# Editing a nanobody against an Aeromonas HigA antidote protein

A protein surface that mixes oily and polar groups poses a chemical problem: a binder must cover the former without leaving the latter stripped of water and partners. The site studied here, on a HigA-family addiction module antidote protein from Aeromonas, combined helices and loops bearing both kinds of group. All structures and binding outcomes below came from computational prediction, and none was measured experimentally.

Target sequence: MHNPPHPGELLGKKIGLKIAEAARRLGVSRVSLSRVVNCRASLTSELAYRLELAGCGMASSWLAMQNDYDLAVIRKGPQPAVKALHNEEEIK

Starting nanobody (VHH): QVQLQESGGGLVQPGGSLRLSCAASGSIFSASALGWYRQPPGKQREWVATIYNPFFTHYADSVKGRFAISRDNAKNTVYLQMNDLKPEDTAVYYCNARNLAWTSWGQGTQVTVSS

Backbone model:
């Protein structure tokens, strides 16, 4: 997947409330929620589940978006020489 | 885990349109993400489009503005509307459904864009 969006982009569109009010209803700090909406912090599993309880999407879908974003960022960065954990013969 | 079957592929002229369908044997609501991938001749499989939950779509740059992924919950089906088709869109197109526990692929449907 190339250039997946940070889930904060969708969250900002889906909230429909001012950040302060949304944070109050979700039981998180305004700063914490603002950072996610501004794509400066990861959407955690705790927030994903609270969004589901609040009727705002499925927790598993929010986490899938975050995972796709995180992996895309990592794939663009440098990696050390990584060795296989198993020999071909052990896999077979 | 769901079983997936694509249909709607075929031969089309450049600039033409096709709609691909992906019928699922189980509820597509069990998936966190639904998507389309393609394998051009002699190349590796590449990502085309994803839909997370009913409304959030994301597209590869090469198809953005020309392709649209959608779902019909009543028919338990995922669609790919392909417009303004180009020869470079020639590939076998695969439907995909996944969550944290499993991933399922369809068998593929051939799309050929040629004069």
């Amino acid at each position: 997947m190339h250039n997946p969006p940070h889930p904060g982009e969708l969250l900002g569109k889906k909230i429909g409330l001012k950040i302060a009010e949304a944070a109050r209803r979700l039981g998180v700090s305004r700063v914490s929620l603002s950072r996610v909406v501004n794509c400066r912090a990861s959407l955690t599993s705790e927030l994903a589940y609270r969004l589901e309880l609040a009727g705002c999407g499925m927790a598993s879908s929010w986490l899938a978006m975050q995972n796709d974003y995180d992996l895309a960022v990592i794939r663009k960065g440098p990696q050390p020489a990584v060795k296989a954990l198993h020999n071909e013969e052990e896999i077979k | 885990q769901v079983q997936l079957q694509e249909s709607g592929g075929g031969l089309v002229q450049p600039g033409g349109s096709l709609r691909l369908s992906c019928a699922a044997s189980g509820s597509i609501f069990s998936a966190s993400a639904l998507g389309w991938y393609r394998q051009p001749p002699g190349k590796q499989r590449e990502w085309v489009a994803t839909i997370y939950n009913p409304f959030f779509t994301h597209y590869a740059d090469s198809v953005k503005g020309r392709f649209a992924i959608s779902r019909d919950n009543a028919k338990n089906t995922v669609y790919l509307q392909m417009n303004d088709l180009k020869p470079e869109d020639t590939a076998v197109y695969y439907c995909n459904a996944r969550n944290l526990a499993w991933t399922s692929w369809g068998q593929g449907t051939q799309v050929t864009v040629s004069s």

Numbering runs sequentially along each chain and follows no antibody scheme. Residues belong to the nanobody unless assigned to the target.

In the starting design, CDR2 supplied most contacts. Tyr52 lay against the target's helical Ala64, Met65 and Asp68, hydrogen-bonding to the last. Phe56 covered target Pro5, Leu10 and Met65, while His58 and framework Trp47 met the target's N-terminal loop. Ser32 in CDR1 engaged target Ser60 and Ser61, and Arg98 in CDR3 formed a salt bridge with target Asp68. This design was the first lead; a script edited the current lead in each round, and outcomes are relative to that lead.

## 1. T50S and F55L

These CDR2 edits weakened predicted binding. Thr50 had made no stable contact, and Phe55 had only grazed target Lys14. No reliable pose emerged, and such sparse contacts did not explain the decline.

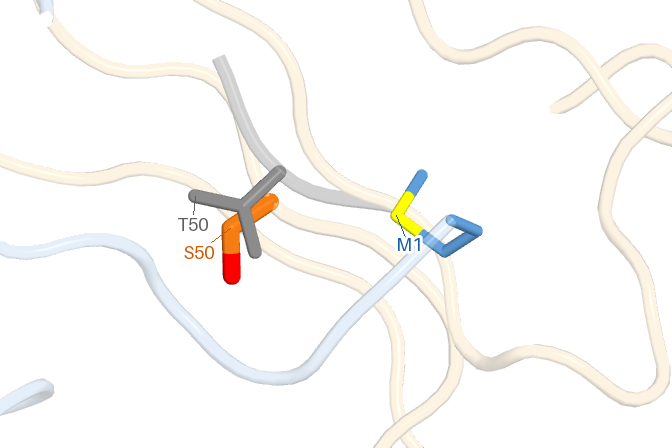
T50S near target Met1, with the old side chain gray, the new one orange and the target blue. Dashes in these pictures mark polar contacts in a single prediction; the text goes by what most predictions agree on, which may be fewer bonds.

## 2. Y52L and H58S

This pair gave a far poorer predicted binder. The model could not place it confidently. Leucine lacks the hydroxyl that Tyr52 offered target Asp68, and serine was probably too short to replace His58, which had rested on target Pro4 and Pro5 and hydrogen-bonded to the target's Asn3 backbone.

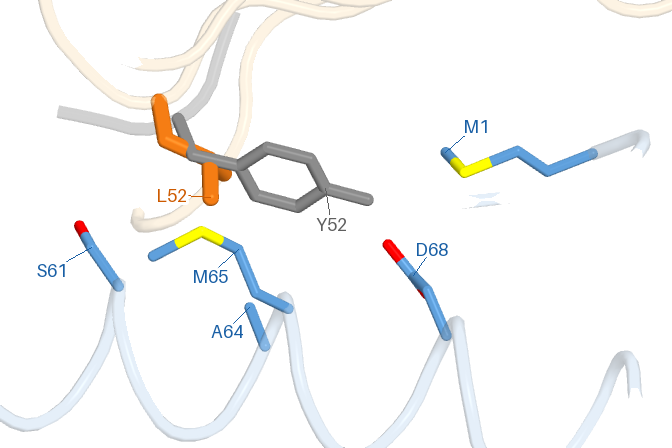
Y52L laid onto the earlier pose, near target Ala64, Met65 and Asp68.

## 3. S32T, Y52L and R98K

The triple edit was computed to be unfavorable, and its pose was uncertain. Both partners of target Asp68 changed, with lysine keeping the charge of Arg98 but not its forked hydrogen-bonding group. Threonine also added a methyl beside target Ser60. Any of these could have contributed.

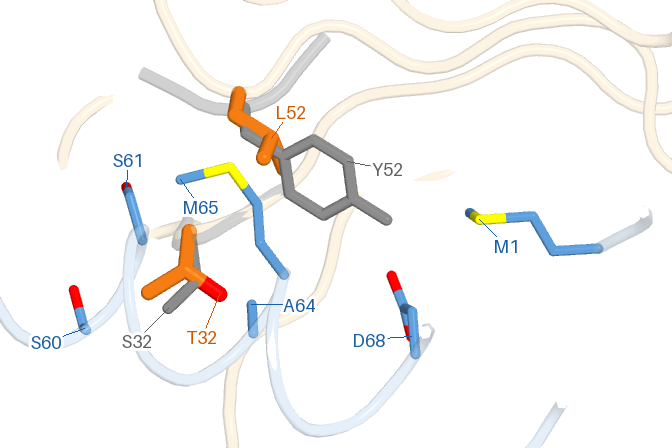
Y52L and S32T laid onto the earlier pose, near target Ser60, Ser61, Met65 and Asp68.

## 4. N53G and P54D

Predicted binding was stronger with these CDR2 edits, and the design became the current lead. Asn53 had only brushed the target, whereas Gly53 made a backbone hydrogen bond to target Ser61. Position 54 still had no steady contact, but Phe55 settled against target Lys14. Gaining glycine and losing proline may have freed the loop to fit more closely.

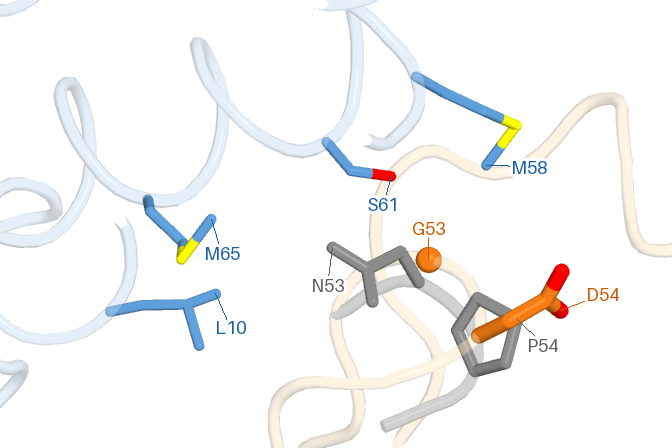
N53G and P54D near target Leu10, Met58, Ser61 and Met65.

## 5. S32T, F55T and F56P

By the model, this design was much less likely to bind, and it had no dependable pose. It removed the rings that lay on target Lys14 and across target Pro5, Leu10 and Met65. That nonpolar surface was plausibly left uncovered, although the proline's rigidity or the edit at Ser32 could also have mattered.

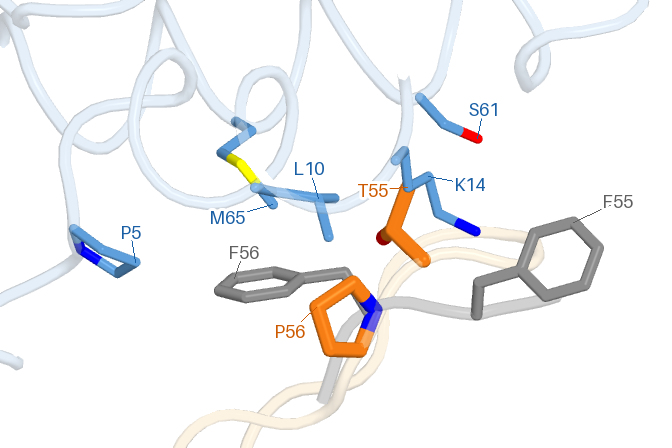
F55T and F56P near target Pro5, Leu10, Lys14 and Met65.

## 6. Y52V and F55W

These edits were greatly inferior by the score. Valine offered neither the reach nor the hydroxyl of Tyr52, and tryptophan enlarged the ring beside target Lys14. With no trustworthy pose, lost contact and crowding both remained possible causes.

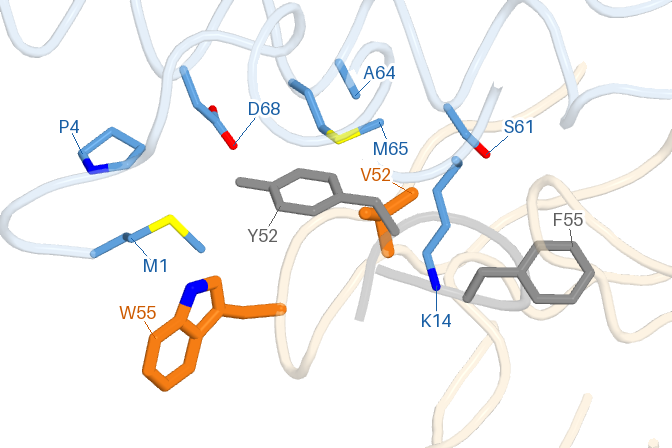
Y52V and F55W near target Lys14, Ala64, Met65 and Asp68.

## 7. Y52R, F56Y and R98L

Predicted binding was weaker for this combination, and the pose shifted. Arg52 took over the salt bridge to target Asp68, while Leu98 made no steady contact. Tyr56 also hydrogen-bonded to that aspartate but left target Pro5 and Leu10. Asp54 gained contacts with target Met58 and Ser61, whereas Ser32 and Gly53 lost their hold on the target serines. Satisfying the acid apparently could not offset these losses.

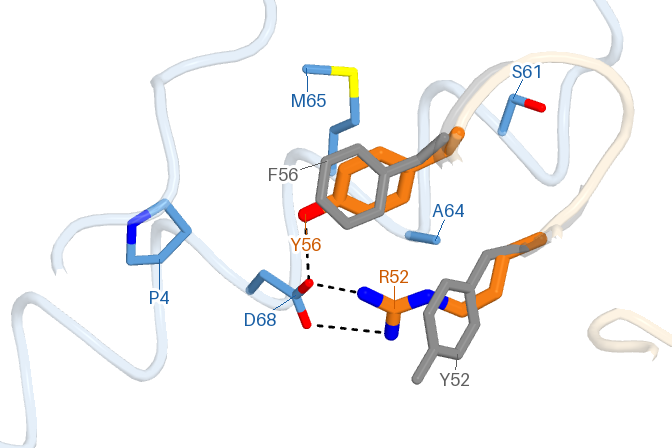
Y52R and F56Y near target Ser61, Ala64, Met65 and Asp68, with the old binder laid onto the new pose.

## 8. H58F and L100P

The result was a poorer predicted binder. Phe58 kept the contact with target Pro5 but lost target Pro4 and the hydrogen bond to the target's Asn3 backbone. Phe56 also came off target Pro5, suggesting that the two rings competed for space. In CDR3, Pro100 gave up only a faint contact with target Asn67.

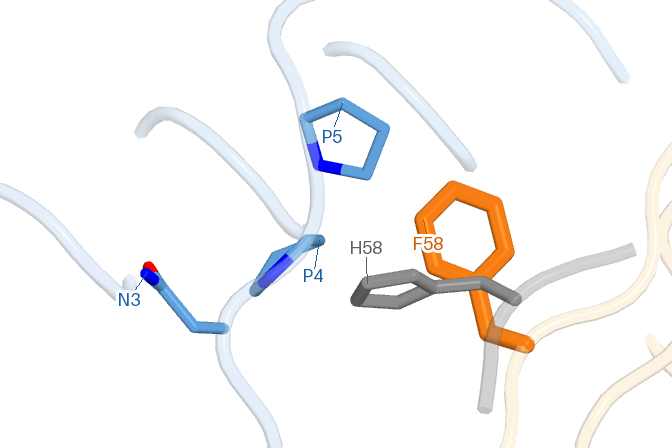
H58F near target Asn3, Pro4 and Pro5.

## 9. F55L and L100P

This pairing was computed to be favorable and became the current lead. Where Phe55 had rested on target Lys14, Leu55 nestled against target Leu10, Gly57 and Trp62, a nonpolar setting suited to its branched side chain. Phe29 gained target Met58, Ser32 lost its backbone hydrogen bond, and Pro100 made no steady contact. Each edit had appeared in an unfavorable design, so context evidently mattered.

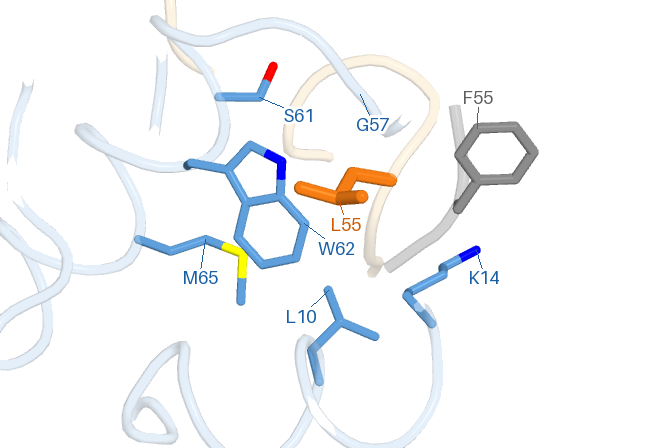
F55L near target Leu10, Lys14, Gly57 and Trp62.

## 10. F29Y and Y52S

These edits made predicted binding much weaker, leaving the pose unresolved. Tyrosine added a polar group to the CDR1 ring touching target Met58. Serine retained a hydroxyl at position 52 but probably could neither reach target Asp68 nor cover the adjoining helix.

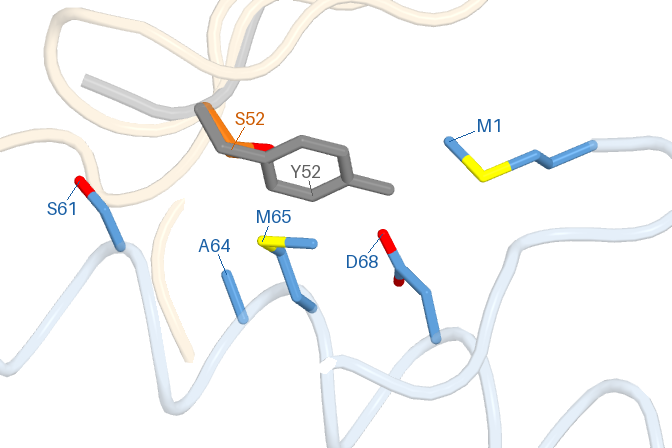
Y52S laid onto the earlier pose, near target Ala64, Met65 and Asp68.

## 11. Y52K and F56I

The design was a markedly poorer predicted binder, with no settled placement. Lysine could in principle pair with target Asp68, and isoleucine remained hydrophobic, but neither offered the flat face of the rings that had flanked target Met65.

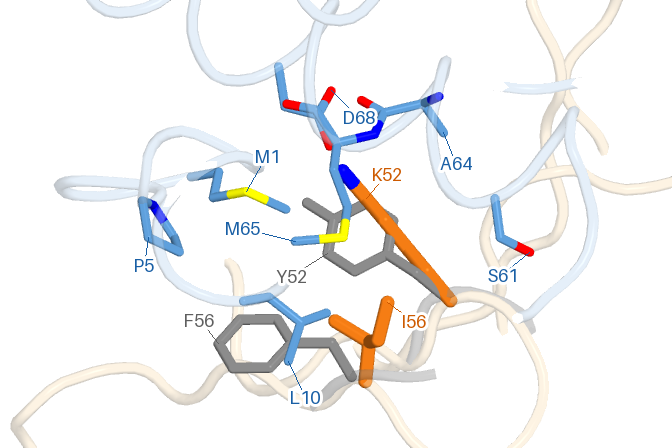
Y52K and F56I laid onto the earlier pose, near target Pro5, Leu10, Met65 and Asp68.

## 12. S32L and Y52E

This pair was computed to be strongly unfavorable. No confident complex was obtained. Glutamate would have brought a negative charge toward target Asp68 in place of a hydrogen bond, while leucine added bulk where Ser32 had sat against target Ser60.

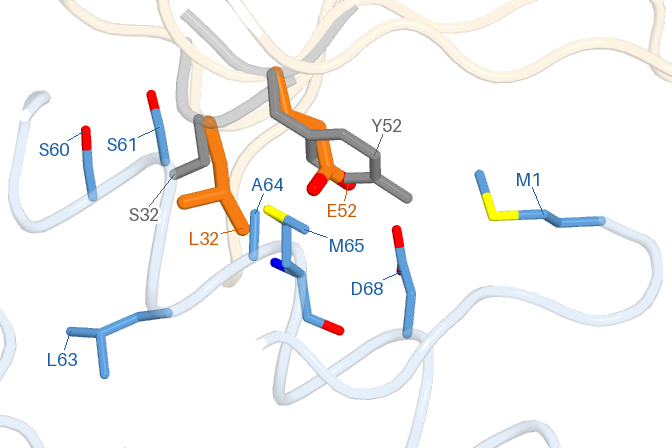
Y52E and S32L laid onto the earlier pose, near target Ser60, Ser61, Met65 and Asp68.

## 13. S32Y, G53K and H58I

These three edits were far inferior by the score. In a shifted pose, Tyr32 left target Ser60, and Lys53 traded the backbone bond to target Ser61 for contact with target Met58. His58 had by then spanned target Met1 to Pro5, with two backbone partners; Ile58 kept only target Pro5. Despite some new contacts, Phe29, Tyr52 and Leu55 all lost packing, consistent with larger side chains displacing the nanobody.

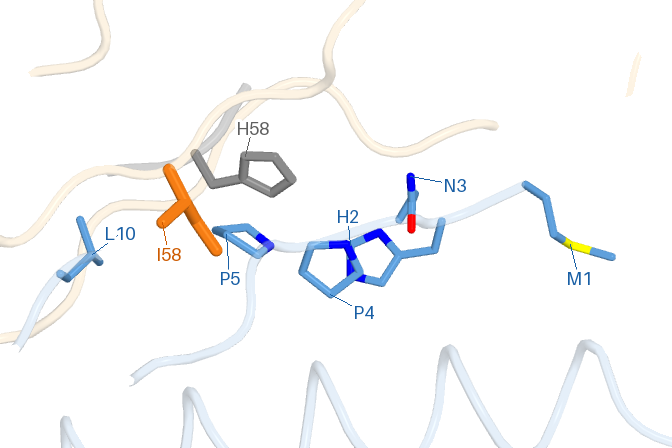
H58I near target Met1, His2, Asn3, Pro4 and Pro5.

## 14. F29A and A31L

With these CDR1 edits the nanobody was more likely to bind, by the model, and it became the current lead. Ala29 and Leu31 touched target Met58 only lightly, and Leu55 lost target Leu10. However, Ser32 now hydrogen-bonded to target Ser60 and regained its backbone bond to target Ser61, while Pro100 met target Ser60. The benefit seemed indirect, perhaps from a better-seated loop.

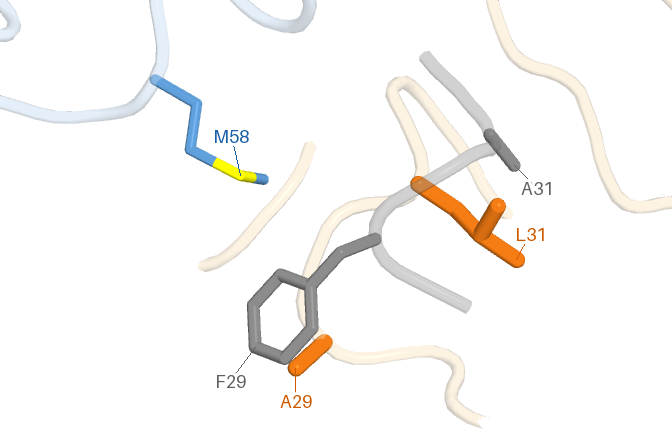
F29A and A31L near target Met58.

## 15. F56G, H58F and Y59W

This CDR2 combination was a better predicted binder and became the current lead. Gly56 made no steady contact, but Phe58 exchanged the histidine's hydrogen bonds for the patch Phe56 had covered: target Pro5, Leu10 and Met65. Unlike in design 8, it had no ring at position 56 to compete with, which may explain the contrast. Position 59 remained without stable contacts. Trp47 and Thr50 released target Met1, while Trp47 gained target Pro4 and Asp61 gained target His2.

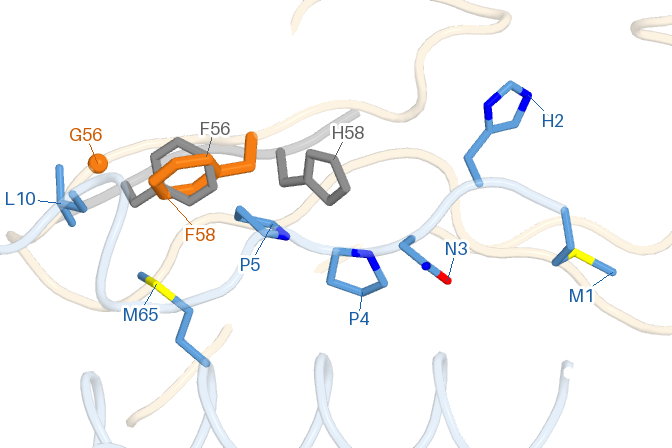
H58F and F56G near target Pro4, Pro5, Leu10 and Met65.

## 16. S30I and L55Y

Predicted binding became far weaker with this pair. In the current lead, Leu55 lay among target Leu10, Ser61, Trp62 and Met65 and made a backbone hydrogen bond to target Lys14. Tyr55 reached only target Lys14 and Gly57, suggesting that it did not fit the same recess. Position 30 merely skimmed target Met58 in both designs.

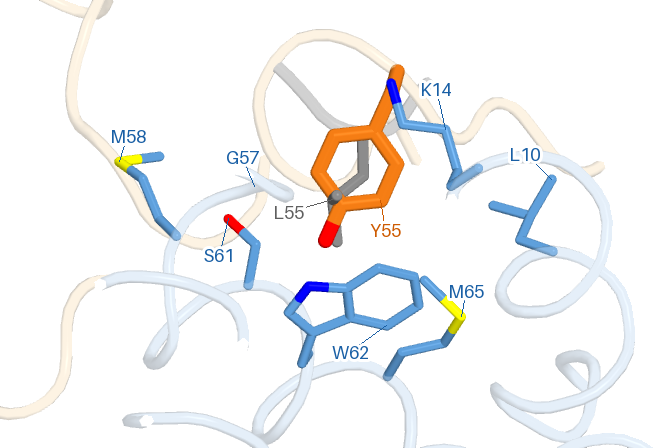
L55Y near target Leu10, Lys14, Gly57, Trp62 and Met65.

## 17. G53N and R98V

The model found this design much less likely to bind. Asn53 pressed on target Met58, which Gly53 had hardly reached, and Leu55 gained packing on target Lys14. Val98 lost the salt bridge to target Asp68. That loss was a plausible cause, although asparagine may also have constrained the loop.

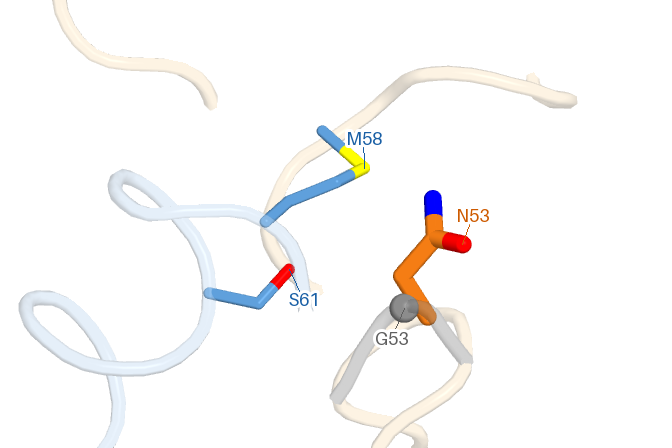
G53N near target Met58 and Ser61.

## 18. D54Y and L55W

These edits were computed to be highly unfavorable. Tyr54 lost the aspartate's faint contacts. Trp55 kept target Trp62 and lay along target Lys14, Cys56 and Gly57, but abandoned target Leu10, Ser61 and Met65 and the backbone hydrogen bond. The indole appeared too large for the leucine's place.

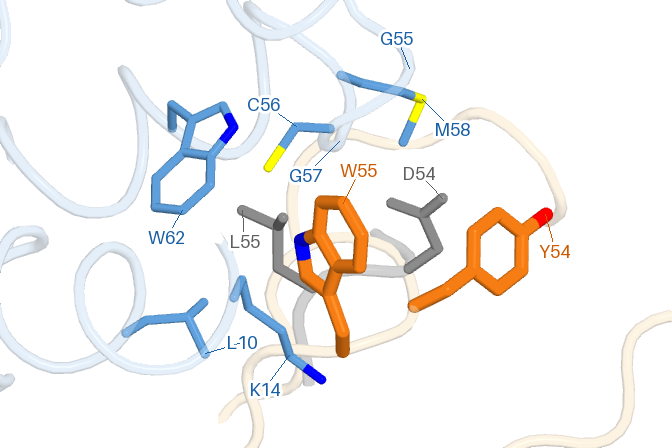
L55W and D54Y near target Leu10, Lys14, Cys56, Gly57 and Trp62.

## 19. A33S and L55F

This pair produced a much poorer predicted binder. Phe55 retained the leucine's packing partners and added target Lys14 and Gly57, but lacked its backbone hydrogen bond. Ser33 lost a marginal contact with target Ala64. These changes did not fully explain so large a decline.

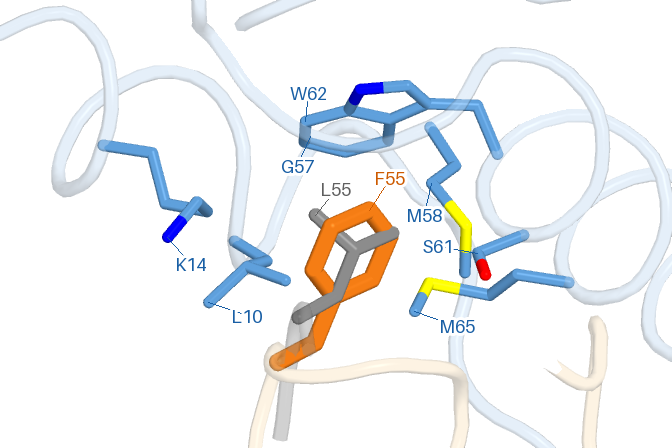
L55F near target Leu10, Lys14, Ser61, Trp62 and Met65.

## The final design and the target's preferences

Design 15 was the best overall, with a confidently modelled interface and far stronger predicted binding than the start. It carried F29A, A31L, N53G, P54D, F55L, F56G, H58F, Y59W and L100P.

Final sequence: QVQLQESGGGLVQPGGSLRLSCAASGSIASLSALGWYRQPPGKQREWVATIYGDLGTFWADSVKGRFAISRDNAKNTVYLQMNDLKPEDTAVYYCNARNPAWTSWGQGTQVTVSS

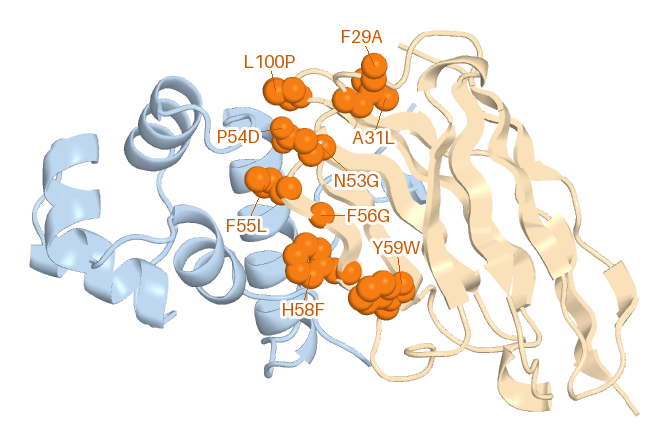
The final complex, with the target pale blue, the nanobody pale orange and side chains differing from the start as orange spheres.

Because edits always came in groups, individual preferences remained inferences. The predictions favored Tyr52 along target Ala64 and Met65, with its hydroxyl and the charge of Arg98 both meeting target Asp68. Every design replacing either residue fared worse.

On the nonpolar surface, they favored a compact leucine at position 55 against target Leu10, Trp62 and Met65, together with one ring over target Pro5, Leu10 and Met65, best supplied by Phe58 alongside Gly56. Near target Ser60 and Ser61, they favored small residues, namely the hydrogen-bonding Ser32 and a glycine at position 53. Pro100 added contact with target Ser60, and framework Glu46, Trp47, Ala60 and Asp61 lined the target's N-terminal loop.

The predictions argued against bulk at positions 32 and 53, aromatic replacements for Leu55, phenylalanines at both 56 and 58, and any edit depriving target Asp68 of its tyrosine or arginine partner.